User: The target is an archaeal DUF86 domain-containing protein: MRYIKKLLFLYPNQNFKKRKSSNRWKAQMLVEKEYLKDRMQEVEESIQELQRVCSAPFEHLSIDKKYAIRYQIITIAESIGSIALHLCLEEYNKEVDSFAEALSYLQKKGLISHVEDLIDLVRLRNLVVHRYWTIDDEHIYRSVKNDFIQIKNFLRRVREEY

The starting nanobody, numbered sequentially along its chain, is: QVQLVESGGGLVQPGGSLRLSCVASGFTVSKYPMNWFRQAPGKEREFVAGVYKVGGSTYYADSVKGRFTVSRDDAKNTVYLQMNSLKPEDTGVYYCKRSALKGGPALWGQGTQVTVSS

Folding the sequences together gives this model.
Amino acid sequence: MRYIKKLLFLYPNQNFKKRKSSNRWKAQMLVEKEYLKDRMQEVEESIQELQRVCSAPFEHLSIDKKYAIRYQIITIAESIGSIALHLCLEEYNKEVDSFAEALSYLQKKGLISHVEDLIDLVRLRNLVVHRYWTIDDEHIYRSVKNDFIQIKNFLRRVREEY
Amino acid sequence: QVQLVESGGGLVQPGGSLRLSCVASGFTVSKYPMNWFRQAPGKEREFVAGVYKVGGSTYYADSVKGRFTVSRDDAKNTVYLQMNSLKPEDTGVYYCKRSALKGGPALWGQGTQVTVSS
């Protein structure tokens, strides 16, 4: 199930990437290209859906749309985190333990210029995943109704480089 | 035929300097992120330094930052690694790599030996 796969994706799969073998480069290259493309497409599609749902005032959102907002936040944060982990491992041979650590490392290497907004999205995803009794859907709505400038900048930078 | 050829390695005393060259054939270096890796005996290859395709900005491993400088000469289709203040820990085979993340296969050079010893 697609949702089960997303729920199981908390950290990079250390077994999907074999120890390198120079004579297996063609198969590895195809997997890496499609992985990055797929994650970026997931982010773009989720941003579009989130913007569509948030086009109405918060007072007019049904409970189903509030849950849709939460779902898109999870998808965006996990896909961005997956991109960051993948870049760390494949470009710099750097293994990290979290999405936030991966994003910070990319800023240190000059690939991200404003990491705080991306880390804040990861924090928001953690809040949404835990489903606390105090979750404030209006605060979530206002946090994401603004633009996604830094996320879009990150995707553009990755697409232009790679 | 696409290849990378490193040169400029050698034996040098601690505190010395070397300049490595990585000459590319069959493709344009400015269209790819280009990286330097090194491998000491009995250890895994480790990232050293790189230059991004877009804007040509450079990035470094913490262990070499401030001592090494990577650069790219588009006219010569060559990537350089200037290594200053060399330490015995810098000893190893240095490899030039074309990033696979842009598409196309990962491309490695054959490597050039750097030995830092008194």

Advisor: All structures and outcomes here are computed predictions, not experimental measurements.

User: I need a binder at least as good as the starting baseline. Does Val54Ala/Lys102His clear that bar?

Advisor: No, it is predicted to fall far short. In the baseline, binder Val54 in CDR2 rests against target Glu160 and Glu161, and Lys102 in CDR3 against target Tyr162. The variant has no reliable pose, and either change could be responsible.

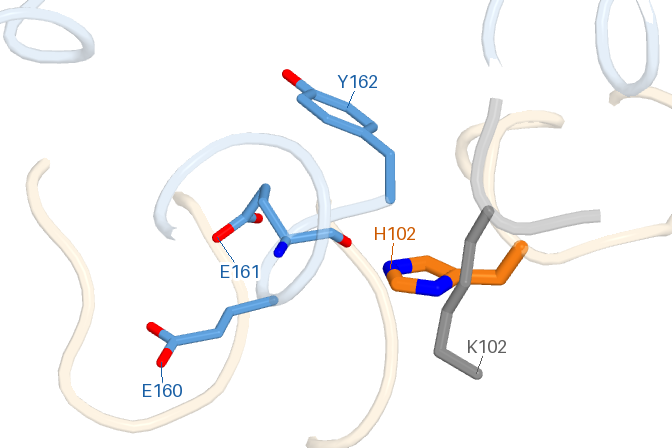
Lys102His near target Glu160, Glu161 and Tyr162, overlaid on the baseline pose, with old side chains gray, new ones orange and target residues blue. Dashes in these pictures mark polar contacts in a single prediction; the text follows the consensus of the predictions, so the two can differ.

User: Does Tyr52Met/Lys53Phe make this a weaker binder?

Advisor: Yes, much weaker in the prediction, with no dependable pose. In CDR2, Tyr52 hydrogen-bonds to target Tyr92 and the Lys109 backbone, while Lys53 bonds to the target's Glu160 backbone. Neither replacement side chain can donate those bonds, a plausible cause.

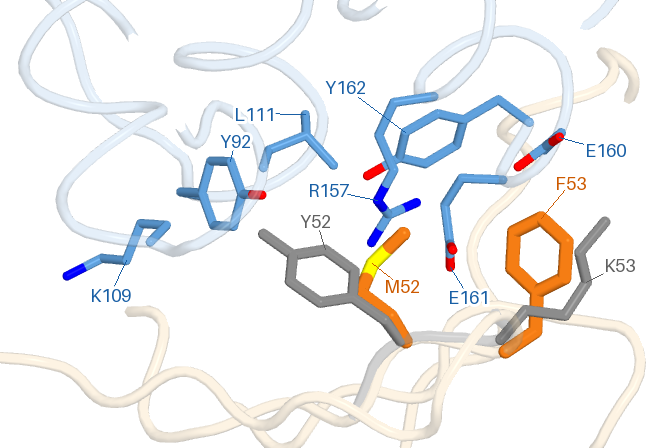
Tyr52Met/Lys53Phe overlaid on the baseline pose near target Tyr92, Lys109 and Glu160.

User: What's the likely effect of Val54Ile/Leu101Phe?

Advisor: Likely a large loss in binding. Leu101 in CDR3 nestles against target Glu90, Glu91 and Tyr162. Both replacements add bulk and may crowd the interface, but the variant's placement is too uncertain to tell.

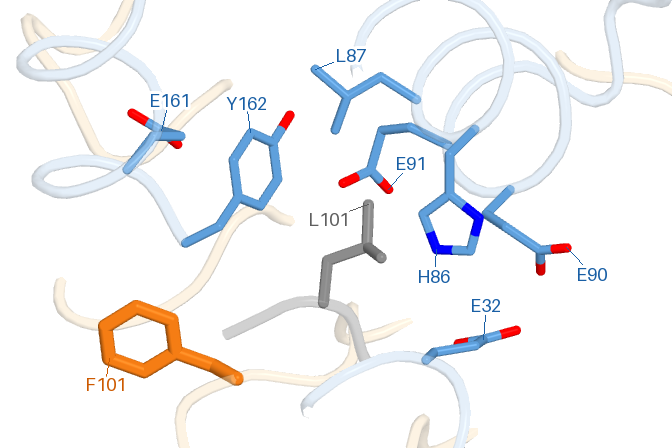
Leu101Phe overlaid on the baseline pose near target Glu90, Glu91 and Tyr162.

User: Does Pro33Leu at least match the baseline?

Advisor: No, its predicted binding is far poorer, with no clear docking position. Pro33 in CDR1 lies against target Glu161 and Tyr162. Its compact, rigid ring may provide a fit that leucine cannot.

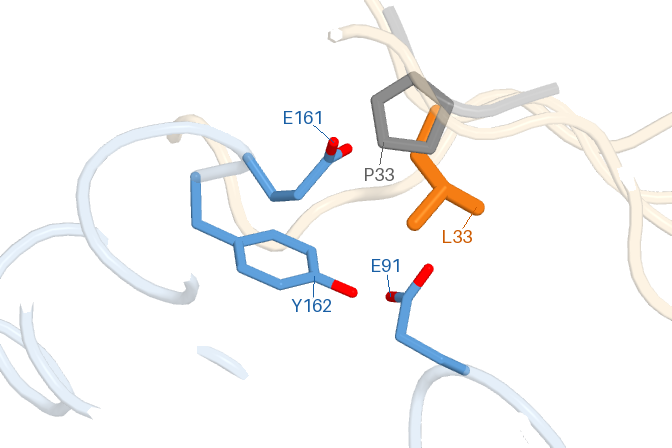
Pro33Leu beside target Glu91, Glu161 and Tyr162.

User: Does Leu101Lys weaken binding?

Advisor: Yes, sharply, according to the prediction, and no convincing pose emerges. Target Glu90 and Glu91 might seem to invite a positive charge, but leucine's nonpolar contact with them and Tyr162 apparently suits this spot better.

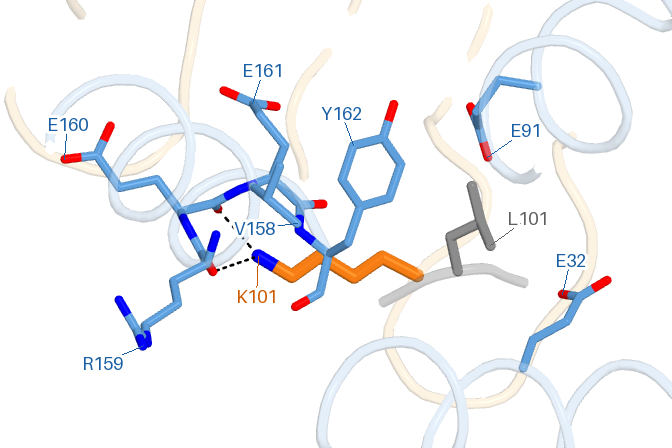
Leu101Lys with target Glu91, Glu161 and Tyr162.

User: What should I expect from Pro33Ser/Ser99Asn?

Advisor: A large predicted loss, with the pose unresolved. The variant removes the proline ring and lengthens CDR3's Ser99, which hydrogen-bonds to target Glu91. Asparagine may not fit that bond's geometry, though the two effects cannot be separated.

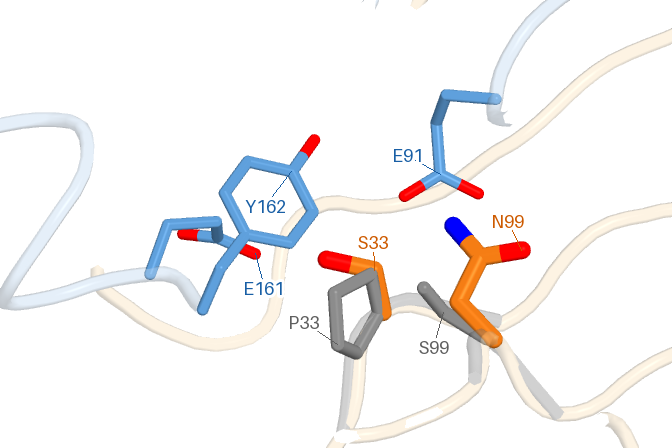
Pro33Ser/Ser99Asn overlaid on the baseline pose near target Glu91, Glu161 and Tyr162.

User: Is Tyr59Leu as good as the baseline?

Advisor: No, it is predicted to be far worse. Leucine at this CDR2 position touches target Tyr92 and Lys109, as tyrosine does, but binder Asn35 loses its hydrogen bond to target Glu91. The change may subtly shift how the nanobody sits.

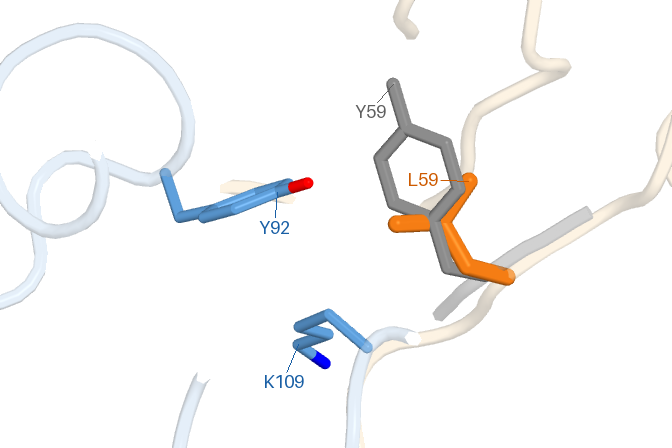
Tyr59Leu beside target Tyr92 and Lys109.

User: Does Pro33Phe/Leu101Tyr give a weaker binder?

Advisor: Yes, a much weaker one is predicted. Both original residues touch target Tyr162, and two aromatic rings may overfill that space. There is no trustworthy pose to confirm this.

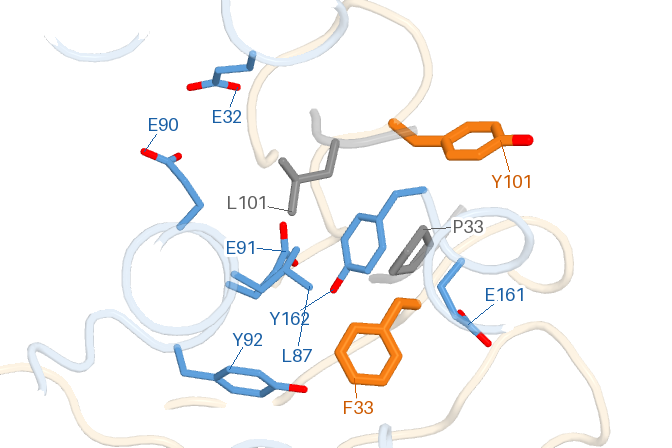
Pro33Phe/Leu101Tyr around target Glu91, Glu161 and Tyr162.

User: What is Tyr52Trp likely to do?

Advisor: Likely reduce binding. Tryptophan keeps the bond to the target's Lys109 backbone and the contacts with Leu111 and Glu161. It also packs against target Lys109 and Tyr162, and binder Phe47 reaches Lys109. However, the hydrogen bond to target Tyr92 disappears, and the extra packing apparently cannot compensate.

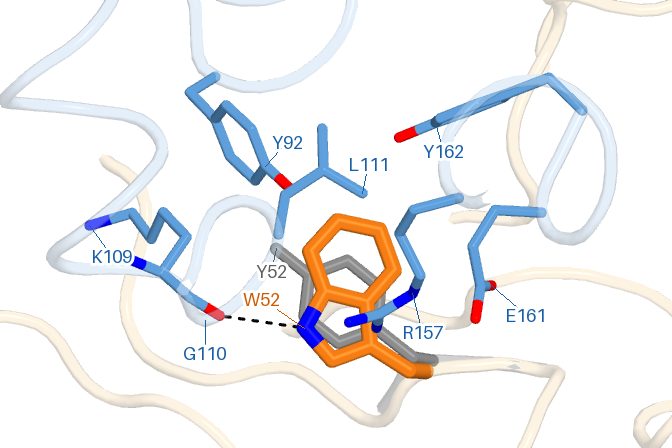
Tyr52Trp among target Tyr92, Lys109, Leu111 and Tyr162.

User: Does Tyr52Lys measure up to the baseline?

Advisor: No, the prediction puts it far below, without a credible pose. A flexible, charged chain probably cannot replace a ring that lies against target Leu111 and Glu161 while positioning a hydroxyl for hydrogen bonding.

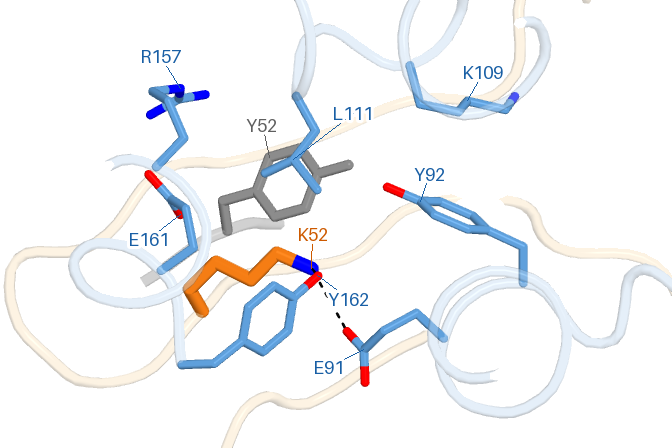
Tyr52Lys near target Tyr92, Leu111 and Glu161.

User: Does Pro105Gly weaken binding?

Advisor: No, it is predicted to strengthen it, and this variant becomes the baseline. Proline and glycine at this CDR3 position both only graze target Met29, so the contacts do not explain the gain. Glycine might let the loop settle more comfortably.

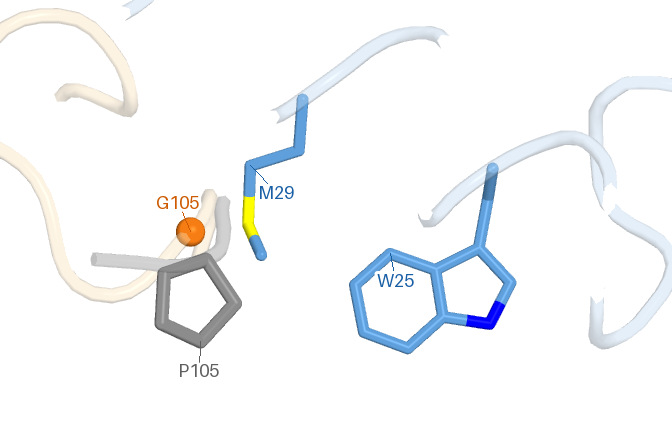
Pro105Gly near target Trp25 and Met29.

User: What's the likely effect of Asn35Gly/Tyr52Phe?

Advisor: Likely a steep drop in binding. Glycine in CDR1 gives up Asn35's bond to target Glu91. Phenylalanine packs against target Gly110, Leu111 and Glu161 but lacks tyrosine's bonds to Tyr92 and Lys109. Either loss could matter.

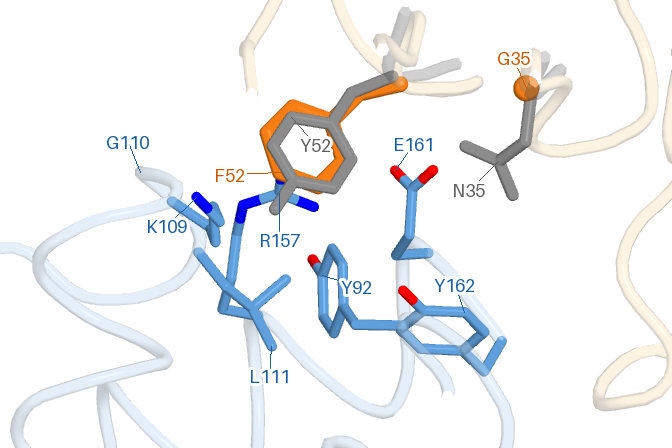
Asn35Gly/Tyr52Phe with target Tyr92, Lys109 and Leu111.

User: Does Tyr59Asn/Leu101Val reach the baseline's level?

Advisor: Yes, it is predicted to surpass it and becomes the new baseline. Asn59 keeps contact with target Lys109 but leaves Tyr92. Val101 keeps target Tyr162 but gives up leucine's contacts with Leu36, Glu90 and Glu91. These reduced contacts do not explain the gain, and this pair alone cannot show which change helps.

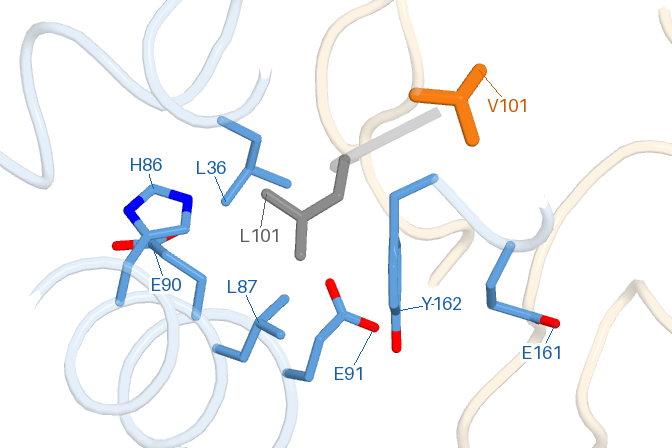
Leu101Val near target Leu36, Glu90, Glu91 and Tyr162.

User: Is Tyr52Ala/Asn59Phe a weaker binder?

Advisor: Yes, far weaker as modelled, and it docks differently. Ala52 makes no lasting target contact, while Phe59 leaves target Lys109 for Arg157 and Glu160. Losing tyrosine's anchoring bonds may free the nanobody to shift, though phenylalanine could contribute.

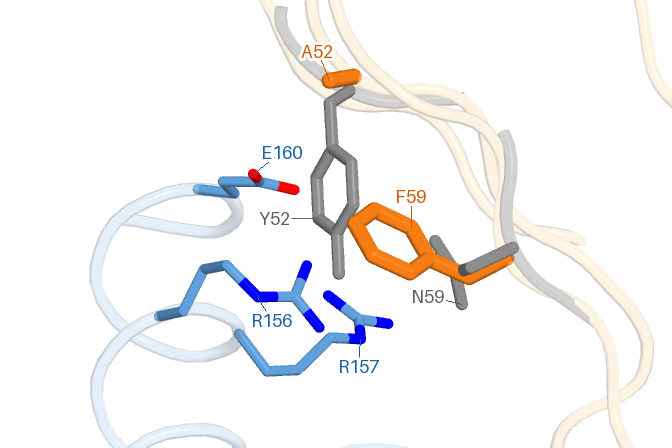
Tyr52Ala/Asn59Phe near target Arg156, Arg157 and Glu160, with the old binder overlaid on the new pose.

User: What should I expect from Val101Leu?

Advisor: Likely no real change, so the baseline keeps valine. Leucine regains target Leu36, Glu90 and Glu91 alongside Tyr162, without apparent benefit. This suggests that Tyr59Asn supplies the earlier gain, perhaps because a small polar residue sits better beside target Lys109.

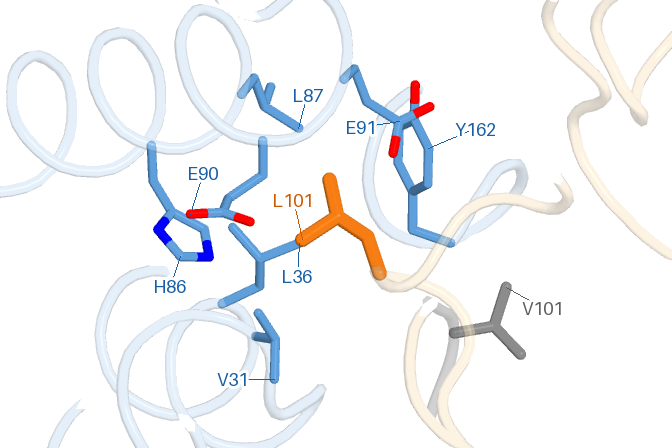
Val101Leu near target Leu36, Glu90, Glu91 and Tyr162.

User: Does Ser57Ala hold up against the baseline?

Advisor: Yes, it is predicted to roughly match it, and the baseline keeps serine. Ser57 in CDR2 only brushes target Arg157, and alanine has no consistent contact, so the hydroxyl seems to contribute little.

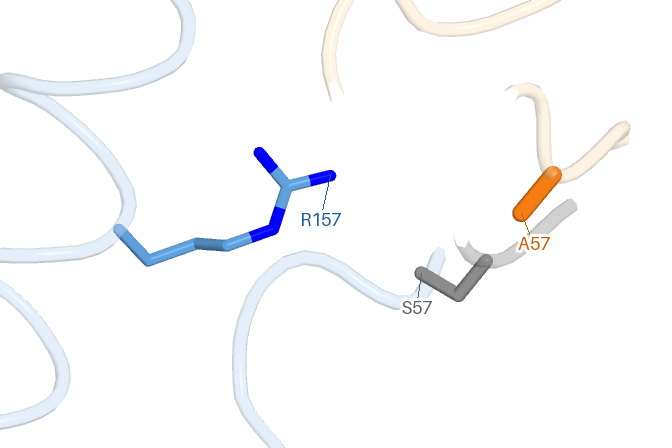
Ser57Ala near target Arg157.

User: Which design is best overall?

Advisor: The one carrying Tyr59Asn/Leu101Val/Pro105Gly, predicted to bind far better than the start, with a confidently modelled interface: QVQLVESGGGLVQPGGSLRLSCVASGFTVSKYPMNWFRQAPGKEREFVAGVYKVGGSTNYADSVKGRFTVSRDDAKNTVYLQMNSLKPEDTGVYYCKRSAVKGGGALWGQGTQVTVSS

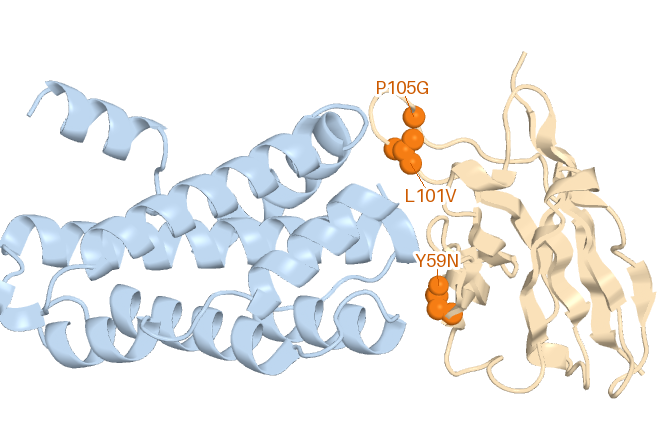
The final complex, with the target pale blue, the binder pale orange and side chains that differ from the start as orange spheres.

User: What does this target want from a binder?

Advisor: The predictions favor tyrosine at binder position 52, bonding to target Tyr92 and the Lys109 backbone. Around the target's Glu160, Glu161 and Tyr162, they favor keeping Pro33, Lys53, Val54 and Lys102, although the last three are changed only in pairs. Binder Asn35 and Ser99, also changed only in pairs, offer small polar partners to target Glu91.

The untested framework contributes too: Phe37 and Phe47 lie against target Tyr92, Asp62 forms a salt bridge with Lys108, and Arg45 and Tyr60 make backbone-mediated bonds to Asn93 and Lys109.

Elsewhere in the binder, the predictions favor asparagine at 59, a modest aliphatic side chain such as valine or leucine at 101, and glycine at 105. They disfavor replacing Tyr52, leucine at 33 or 59, lysine at 101 and, less certainly, aromatic bulk at 33 or 101.